Scientist: The target is an exonuclease from Actinomycetota, possibly a single domain of it: MRAYLDIETSFSNELTVIGFYIADNGTLIQMIGEEITPDTLMGHLDGVTTIYTYNGNRFDLPMIRQCLGVNLRKGFESRDLMYDCWKRNLKGGLKVVEQTLGIARSIFGRGEDDPRILWRRYRLHRSLDALERLLEYNREDTLNLVLLEKCLEEGRRGDEVSCSAPVDSYLRLI

The starting minibinder is: MSEDGRPDLVAIVTARADSVAAFIANKAAQGYELIEKRILREERDDGVLWQRVRLAFVRRPRR

A model of the two together, with the target as the first chain:
């Protein structure tokens, strides 16, 4: 199965959220805080063969190894979509590439929406609204990888953005 | 079970209702007993029910 993975971290470089979209069964899973352990992570990846990320070879996978002692490059094929973007001269962070391709997002992860600030508001002030917003940010980063991979497979450039309608419709529901 | 009765596994799962049920069944096969299913949102679209749920589990003791 294919999994699209994105993490969030705190100001202390702790894992705060791990999001997975399991494309073959249309399931989004988000793990939060202390529930993130080596056993729970590997349990969710049962049957997965390929992990898609954006810049994950340099950030997400090393951070998971650092925090959990789990090396996801062992036992999984790693598809870091940032390299595929570079081949198309699509440079920059995920949000820059999204803007170039016309992939929409609602939460930009800056200012009061910085995921580290949202996590701190949740943990120190028990703000459930901050947690919900952090989860929506992680959801968008995760699901936008599906749209990005689809655009790259279709040979899309910045002037023509059209992902498959069934994928778009389902992703808007979840 | 954790010391405070805290669950051993918590996840937010967003999927079709049958996929949520399959997720729960797969966790049961891994030795996790479901202790809470809280539906955060449901929608029916074109006859298909899908859910956003908070799921909490405990690892079953071995016999």
């Amino acid at each position: 199965m294919r999994a699209y993975l994105d993490i969030e971290t705190s100001f202390s470089n702790e894992l705060t959220v791990i999001g997975f979209y399991i494309a073959d069964n249309g399931t989004l899973i988000q793990m939060i805080g202390e529930e993130i352990t080596p056993d729970t992570l590997m349990g969710h990846l049962d049957g997965v063969t390929t992990i898609y990320t954006y810049n994950g070879n340099r950030f997400d996978l090393p951070m998971i190894r650092q925090c959990l002692g789990v090396n996801l490059r062992k036992g999984f094929e790693s598809r870091d979509l940032m390299y595929d973007c570079w081949k198309r001269n699509l440079k920059g962070g995920l949000k820059v590439v999204e803007q170039t391709l016309g992939i929409a997002r609602s939460i930009f992860g800056r200012g009061e929406d910085d995921p580290r600030i949202l996590w701190r508001r949740y943990r120190l002030h028990r703000s459930l609204d901050a947690l919900e917003r952090l989860l929506e940010y992680n959801r968008e980063d995760t699901l936008n990888l599906v749209l990005l991979e689809k655009c790259l497979e279709e040979g899309r450039r910045g002037d023509e953005v059209s992902c498959s309608a069934p994928v778009d419709s389902y992703l808007r529901l979840i | 079970m954790s010391e405070d009765g805290r669950p051993d596994l918590v996840a937010i799962v967003t999927a079709r209702a049958d996929s949520v049920a399959a997720f729960i069944a797969n966790k049961a096969a891994q030795g996790y007993e479901l202790i809470e299913k809280r539906i955060l949102r449901e929608e029916r679209d074109d006859g298909v029910l899908w859910q956003r749920v908070r799921l909490a589990f405990v690892r079953r003791p071995r016999r």

Colleague: All the structures and binding effects here are computed, and none is measured.

Scientist: The first candidate combines R6F and R52Q. The binder's Arg6, in a loop, grazes target Glu34, while its Arg52, on strand 3, hydrogen-bonds to target Gln30. What happens?

Colleague: Predicted affinity falls, and the starting design remains the template. No reliable pose emerges. Losing two positive charges near acidic target residues may hurt, but the mutations' effects cannot be separated.

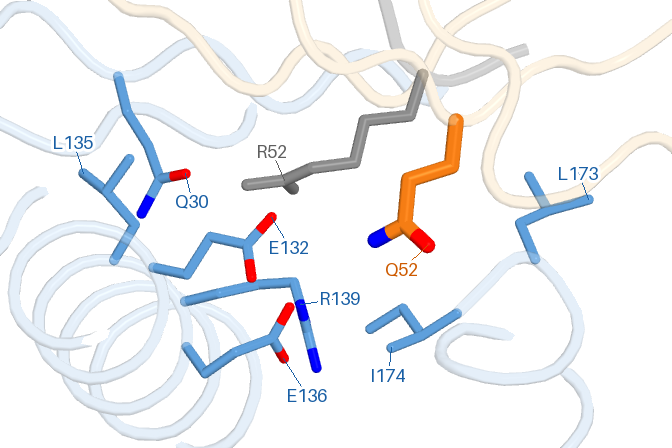
R52Q near target Gln30, Glu132 and Arg139, with the old side chain gray, the new one orange and target residues blue. Only one of the repeated predictions is pictured each time, with dashes for its possible hydrogen bonds; the text goes by what most predictions agree on, which may be fewer bonds.

Scientist: What about A15Y with D45K? Binder Ala15, on strand 1, rests against target Thr27, and binder Asp45, on strand 2, against target Leu173.

Colleague: The pair lowers predicted affinity, so the template stands. The model cannot place this candidate with confidence. Tyrosine's bulk or the charge reversal could be responsible, or both.

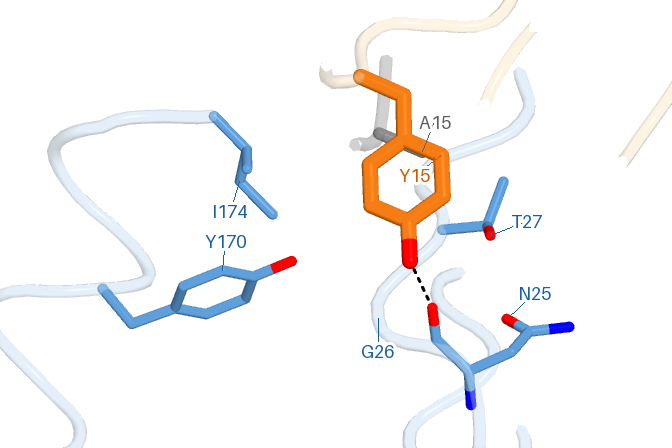
A15Y beside target Asn25, Gly26 and Thr27.

Scientist: And R52L alone, replacing the binder arginine that hydrogen-bonds to target Gln30?

Colleague: Predicted affinity rises sharply, and this becomes the template. Leu52 only brushes target Arg139, too little to explain the gain. Removing a positive charge near that arginine might help, though the effect could depend on how the binder sits.

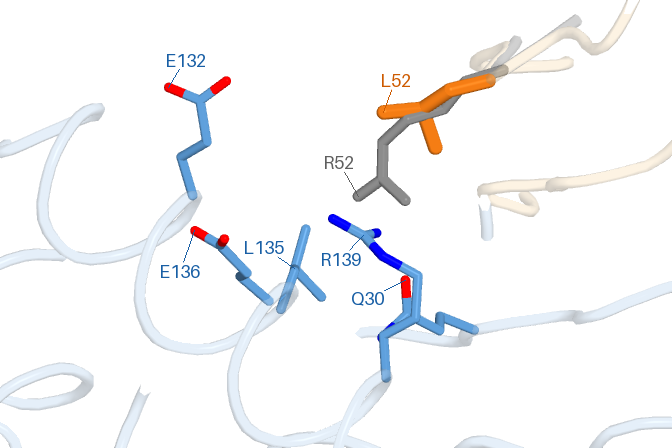
R52L with target Gln30, Glu132, Leu135, Glu136 and Arg139.

Scientist: Next is A11G, on strand 1. The binder's Ala11 lightly touches target Ile29, Gln30 and His44.

Colleague: There is a large rise in predicted affinity, and Gly11 joins the template. Its own contacts stay faint, but binder Val10 gains a backbone hydrogen bond to target His44, and binder Leu9 and Arg16 now meet target Gly43 and Ile174, respectively. Binder Phe23 and Lys27 lose contact with target His44, and binder Trp50 with target Tyr170. Removing the methyl group plausibly lets the strand settle closer.

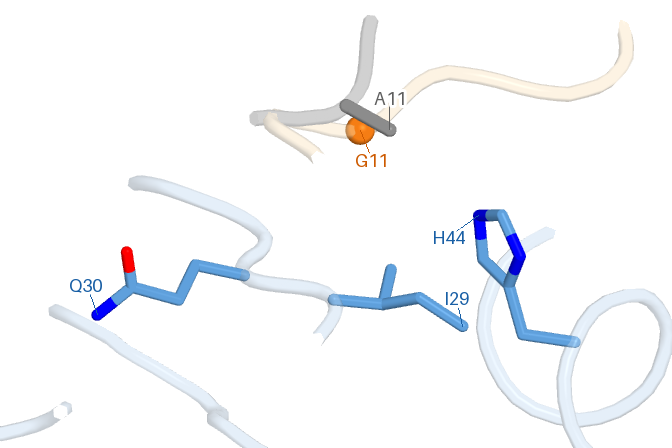
A11G facing target Ile29, Gln30 and His44.

Scientist: How does K27L fare? Lys27, on the binder's helix, hydrogen-bonds to the backbone of target Gly43.

Colleague: Predicted affinity falls steeply, so we keep Lys27. No dependable pose is found. Leucine's side chain cannot donate a hydrogen bond, which may remove an anchor for the helix.

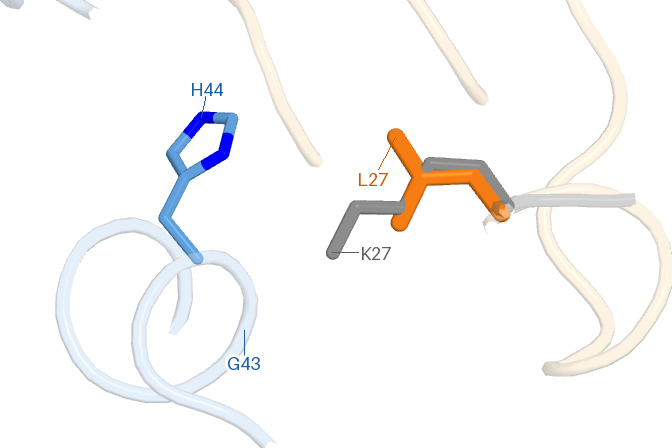
K27L laid onto the earlier design's pose, near target Gly43 and His44.

Scientist: Then I12M? Binder Ile12 pairs backbone to backbone with target Gln30 and leans on target Ile32.

Colleague: It brings a fall in predicted affinity and is set aside. Met12 keeps the backbone bond, but its side chain lies against target Gln30 instead of Ile32. Binder Trp50 regains target Tyr170, while binder Arg16 loses target Ile174. Flexible methionine probably suits this spot less than isoleucine, whose branched shape favors strands.

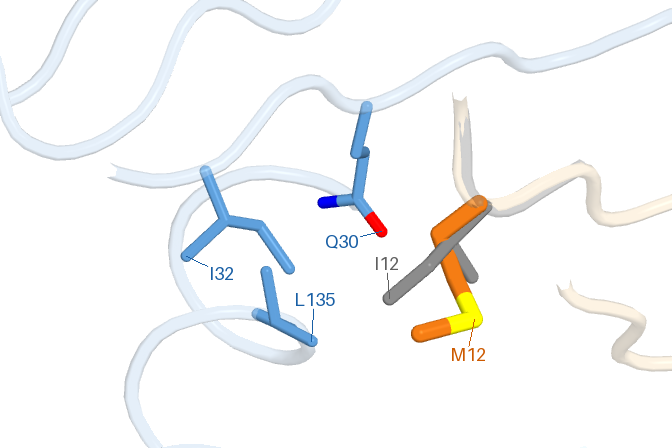
I12M among target Gln30, Ile32 and Leu135.

Scientist: On strand 3, binder Arg54 forms a salt bridge with target Glu35. What does R54M do?

Colleague: Predicted affinity falls a long way, and Arg54 stays. Met54 finds no lasting contact, although binder Trp50 picks up target Ile174. Methionine is long but uncharged, so the lost charge pairing is the likely cost.

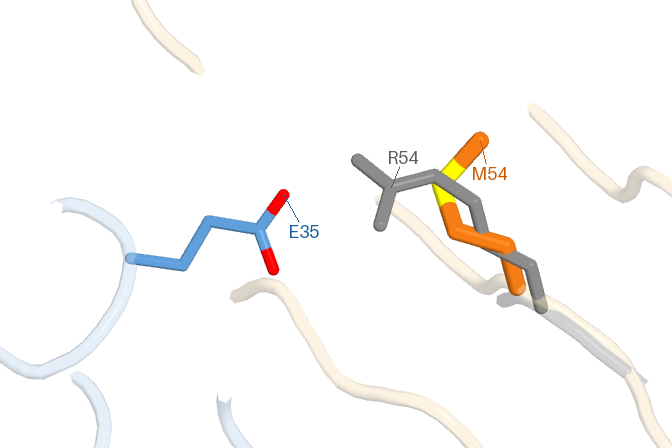
R54M near target Glu35.

Scientist: Now take V10S with L52R, which restores the original arginine. Binder Val10 sits against target Glu35 and bonds through its backbone to target His44, while binder Leu52 skims target Arg139.

Colleague: Predicted affinity rises, and both mutations enter the template. Ser10 keeps the backbone bond and adds a hydrogen bond to target Glu35. Arg52 now forms a salt bridge with target Glu132. Binder Arg6, Asp45 and Trp50 gain contacts with target Glu34, Leu173 and Tyr170, respectively, while binder Thr14, Arg16 and Phe23 each lose a contact.

Scientist: But didn't removing that arginine help earlier?

Colleague: It did, when its partner was target Gln30 and the binder still had Ala11, so its value may depend on context. Both new side chains suit a glutamate, but neither can take the credit alone.

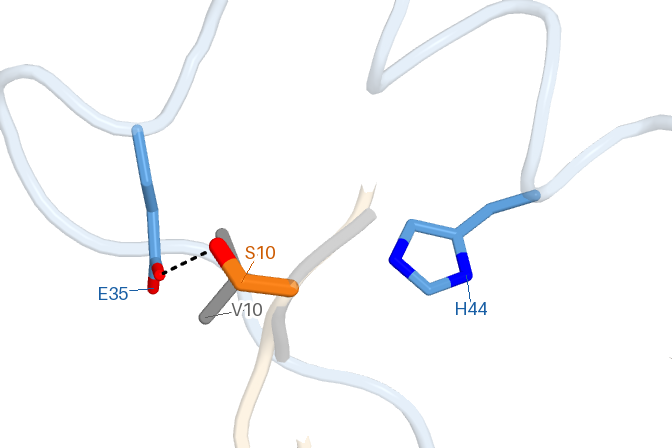
V10S with target Glu35 and His44.

Scientist: What about L9F? Binder Leu9, on strand 1, nestles against Thr40, Gly43 and His44 of a target helix.

Colleague: The fall in predicted affinity is large, so Leu9 is retained. Phe9 still touches target Thr40 and His44 but loses Gly43. Binder Trp50 leaves target Leu173, binder Arg41 and Arg52 reach target Ile174, and Arg52 nears the like charge of target Arg139. The rigid ring may fit the helix poorly and shift the binder.

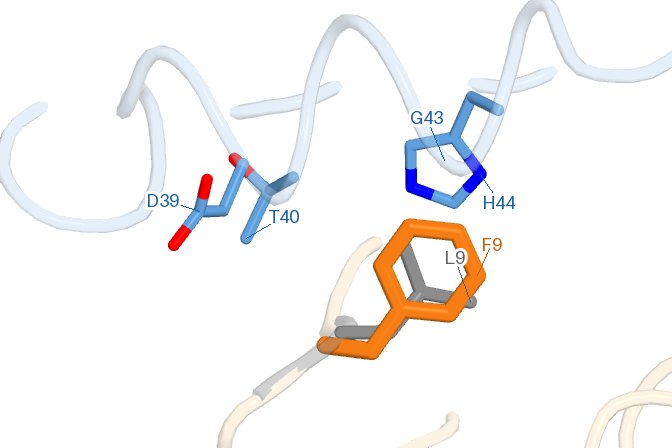
L9F against target Asp39, Thr40, Gly43 and His44.

Scientist: And I12S? In this template, binder Ile12's steady contact is its backbone bond to target Gln30.

Colleague: Predicted affinity falls, leaving Ile12 in place. The backbone bond survives and binder Phe23 gains target Thr27, but binder Arg6 and Trp50 lose target Glu34 and Ile174, respectively. Binder Arg52 also approaches target Arg139. Small, polar serine probably supports the strand less well.

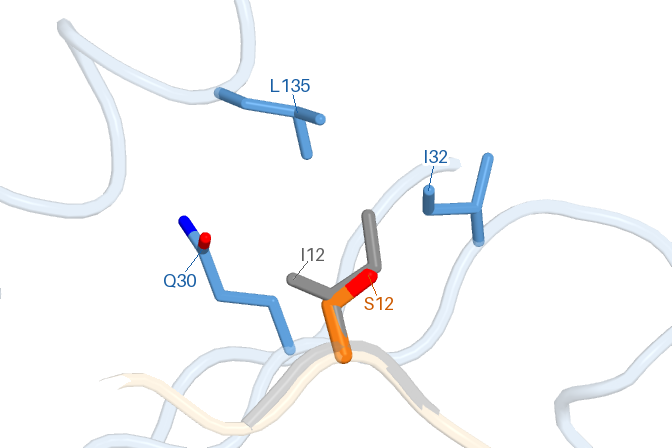
I12S near target Gln30, Ile32 and Leu135.

Scientist: How about R54N, at the binder's salt bridge to target Glu35?

Colleague: With asparagine, predicted affinity falls, and the template is unchanged. Asn54 makes no stable contact. It is polar, but short and neutral, so together with methionine it suggests that this position needs both reach and positive charge.

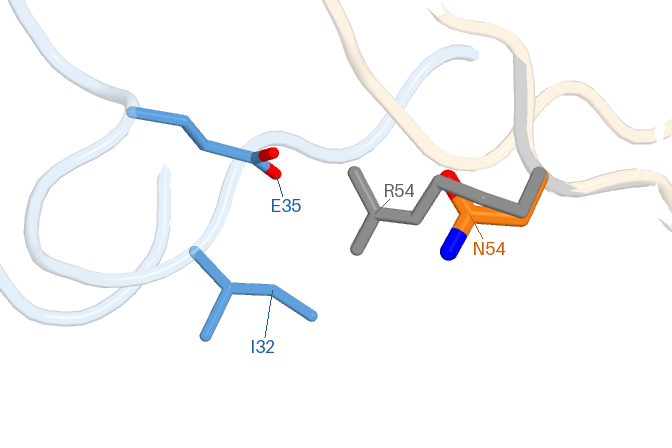
R54N with target Ile32 and Glu35.

Scientist: Binder Asp8, on strand 1, only grazes target Thr40. What follows from D8S?

Colleague: Predicted affinity is essentially unchanged, so we keep Asp8. Ser8 lightly touches target Asp39 and Thr40. Binder Arg41 gains target Ile174 as binder Thr14 and Trp50 lose it, binder Asp45 leaves target Leu173, and binder Arg52 nears target Arg139. These shifts apparently matter little overall.

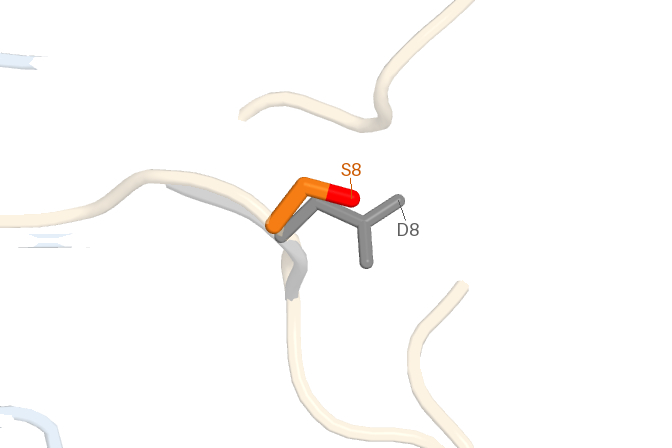
D8S, with no target residue close enough to be drawn.

Scientist: Then K27R, swapping the binder lysine that bonds to the backbone of target Gly43?

Colleague: Predicted affinity falls markedly, and the lysine stays. Arg27 makes only glancing contact with target Gly43 and His44, without the hydrogen bond. Positive charge alone seems insufficient: lysine's compact amino group probably fits where arginine's broad tip does not.

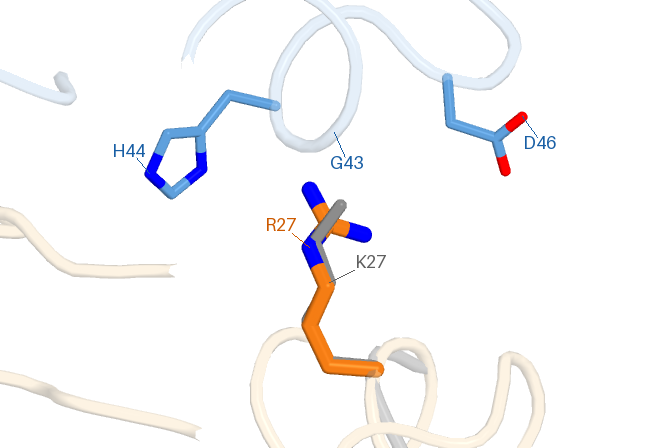
K27R near target Gly43, His44 and Asp46.

Scientist: What does E3R change? Binder Glu3 lies in a loop, with no persistent target contact.

Colleague: Predicted affinity holds about level, and the template keeps Glu3. Arg3 finds no steady partner either, which is presumably why reversing the charge matters so little.

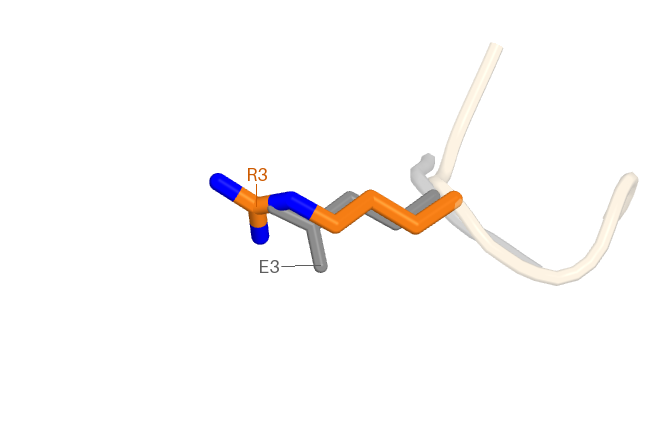
E3R, with no target residue near enough to show.

Scientist: And S10R? Binder Ser10 hydrogen-bonds to target Glu35 and, through its backbone, to target His44.

Colleague: This causes a steep fall in predicted affinity, so Ser10 remains. Arg10 rests against target Glu35 without a salt bridge, and both hydrogen bonds disappear. Binder Arg6 loses target Glu34, and the binder's Gln30 loses its hydrogen bond to target Asp46. Despite its complementary charge, arginine is probably too large here.

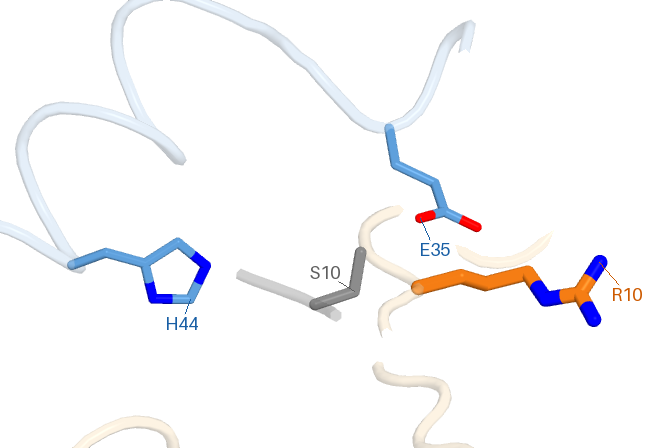
S10R beside target Glu35 and His44.

Scientist: What of I12V, shortening the binder isoleucine whose backbone pairs with target Gln30?

Colleague: Predicted affinity falls, and Ile12 is kept. The backbone bond persists, and binder Arg52 even gains a salt bridge with target Glu136, so the contacts don't explain the loss. Considering methionine and serine too, the position may need isoleucine's particular combination of size and branching.

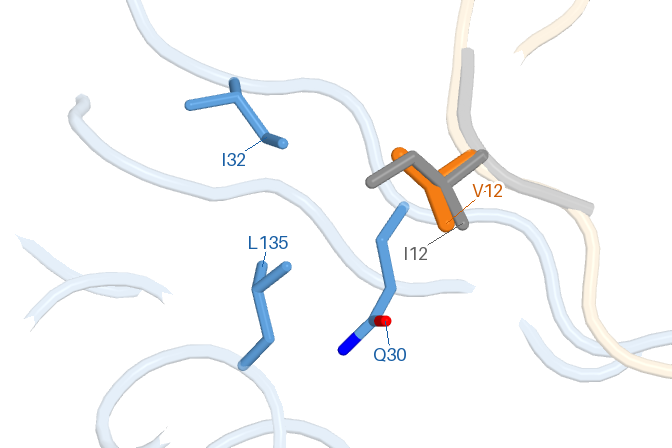
I12V with target Gln30, Ile32 and Leu135.

Scientist: And T14K? Binder Thr14, on strand 1, pairs its backbone with target Leu28 and lies against target Leu28 and Ile174.

Colleague: Predicted affinity barely moves, so Thr14 stays. Lys14 keeps the Leu28 contacts and trades Ile174 for a hydrogen bond to target Gln30 and a salt bridge with target Glu136. Binder Arg52 also bonds to target Glu136 and the Ile174 backbone, but comes close to target Arg139. Repulsion and the cost of shedding water may offset the new bonds.

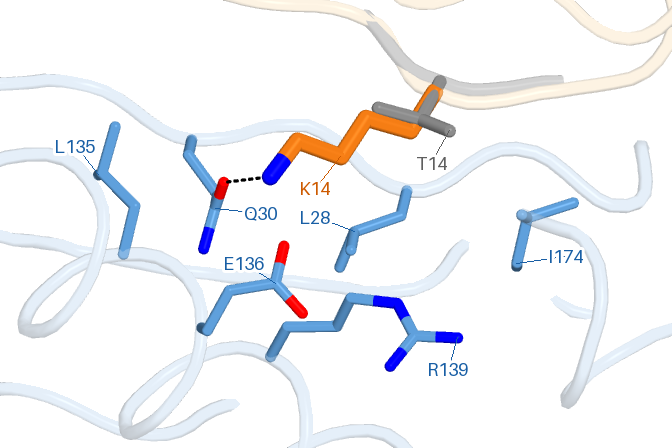
T14K among target Leu28, Gln30, Glu136, Arg139 and Ile174.

Scientist: Which design comes out best overall?

Colleague: The template carrying A11G and V10S, with position 52 back to arginine. Its modelled interface is confident, and its predicted affinity is far above the starting design's. Its sequence is: MSEDGRPDLSGIVTARADSVAAFIANKAAQGYELIEKRILREERDDGVLWQRVRLAFVRRPRR

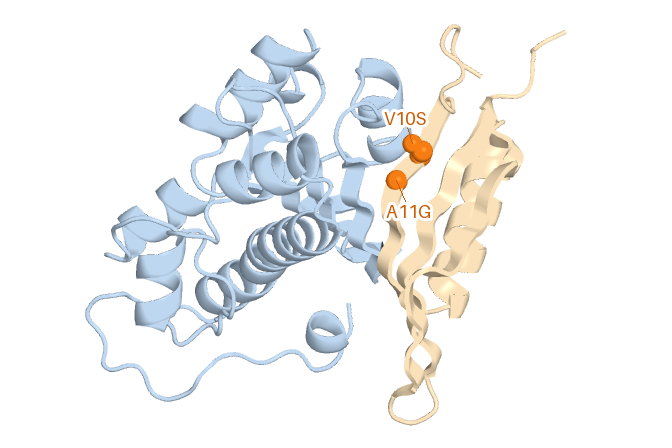
The final complex, with the target pale blue, the binder pale orange and side chains that differ from the start as orange spheres.

Scientist: So what does this target want from a binder?

Colleague: The predictions favor a strand that pairs with the target's own, through binder positions 12 and 14 to target Gln30 and Leu28. Along it, they prefer leucine at 9 against the target helix, glycine at 11 and isoleucine at 12. At 10 they favor a small side chain, with serine able to bond to target Glu35. Beyond that strand, they favor lysine at 27 for the target's Gly43 backbone and arginine at 54 for its Glu35.

Binder Trp50 also covers target Tyr170, Leu173 and Ile174, and binder Phe23 meets target Ile29, though neither position is varied here. Position 52 seems to depend on context, with arginine pairing with target Glu132 in the best design. Positions 3, 8 and 14 tolerate the mutations tried.

The predictions argue against bulkier residues at 9 and 10, a neutral residue at 54, and even similar-looking replacements for Ile12 or Lys27. Extra polar contacts alone do not guarantee higher predicted affinity.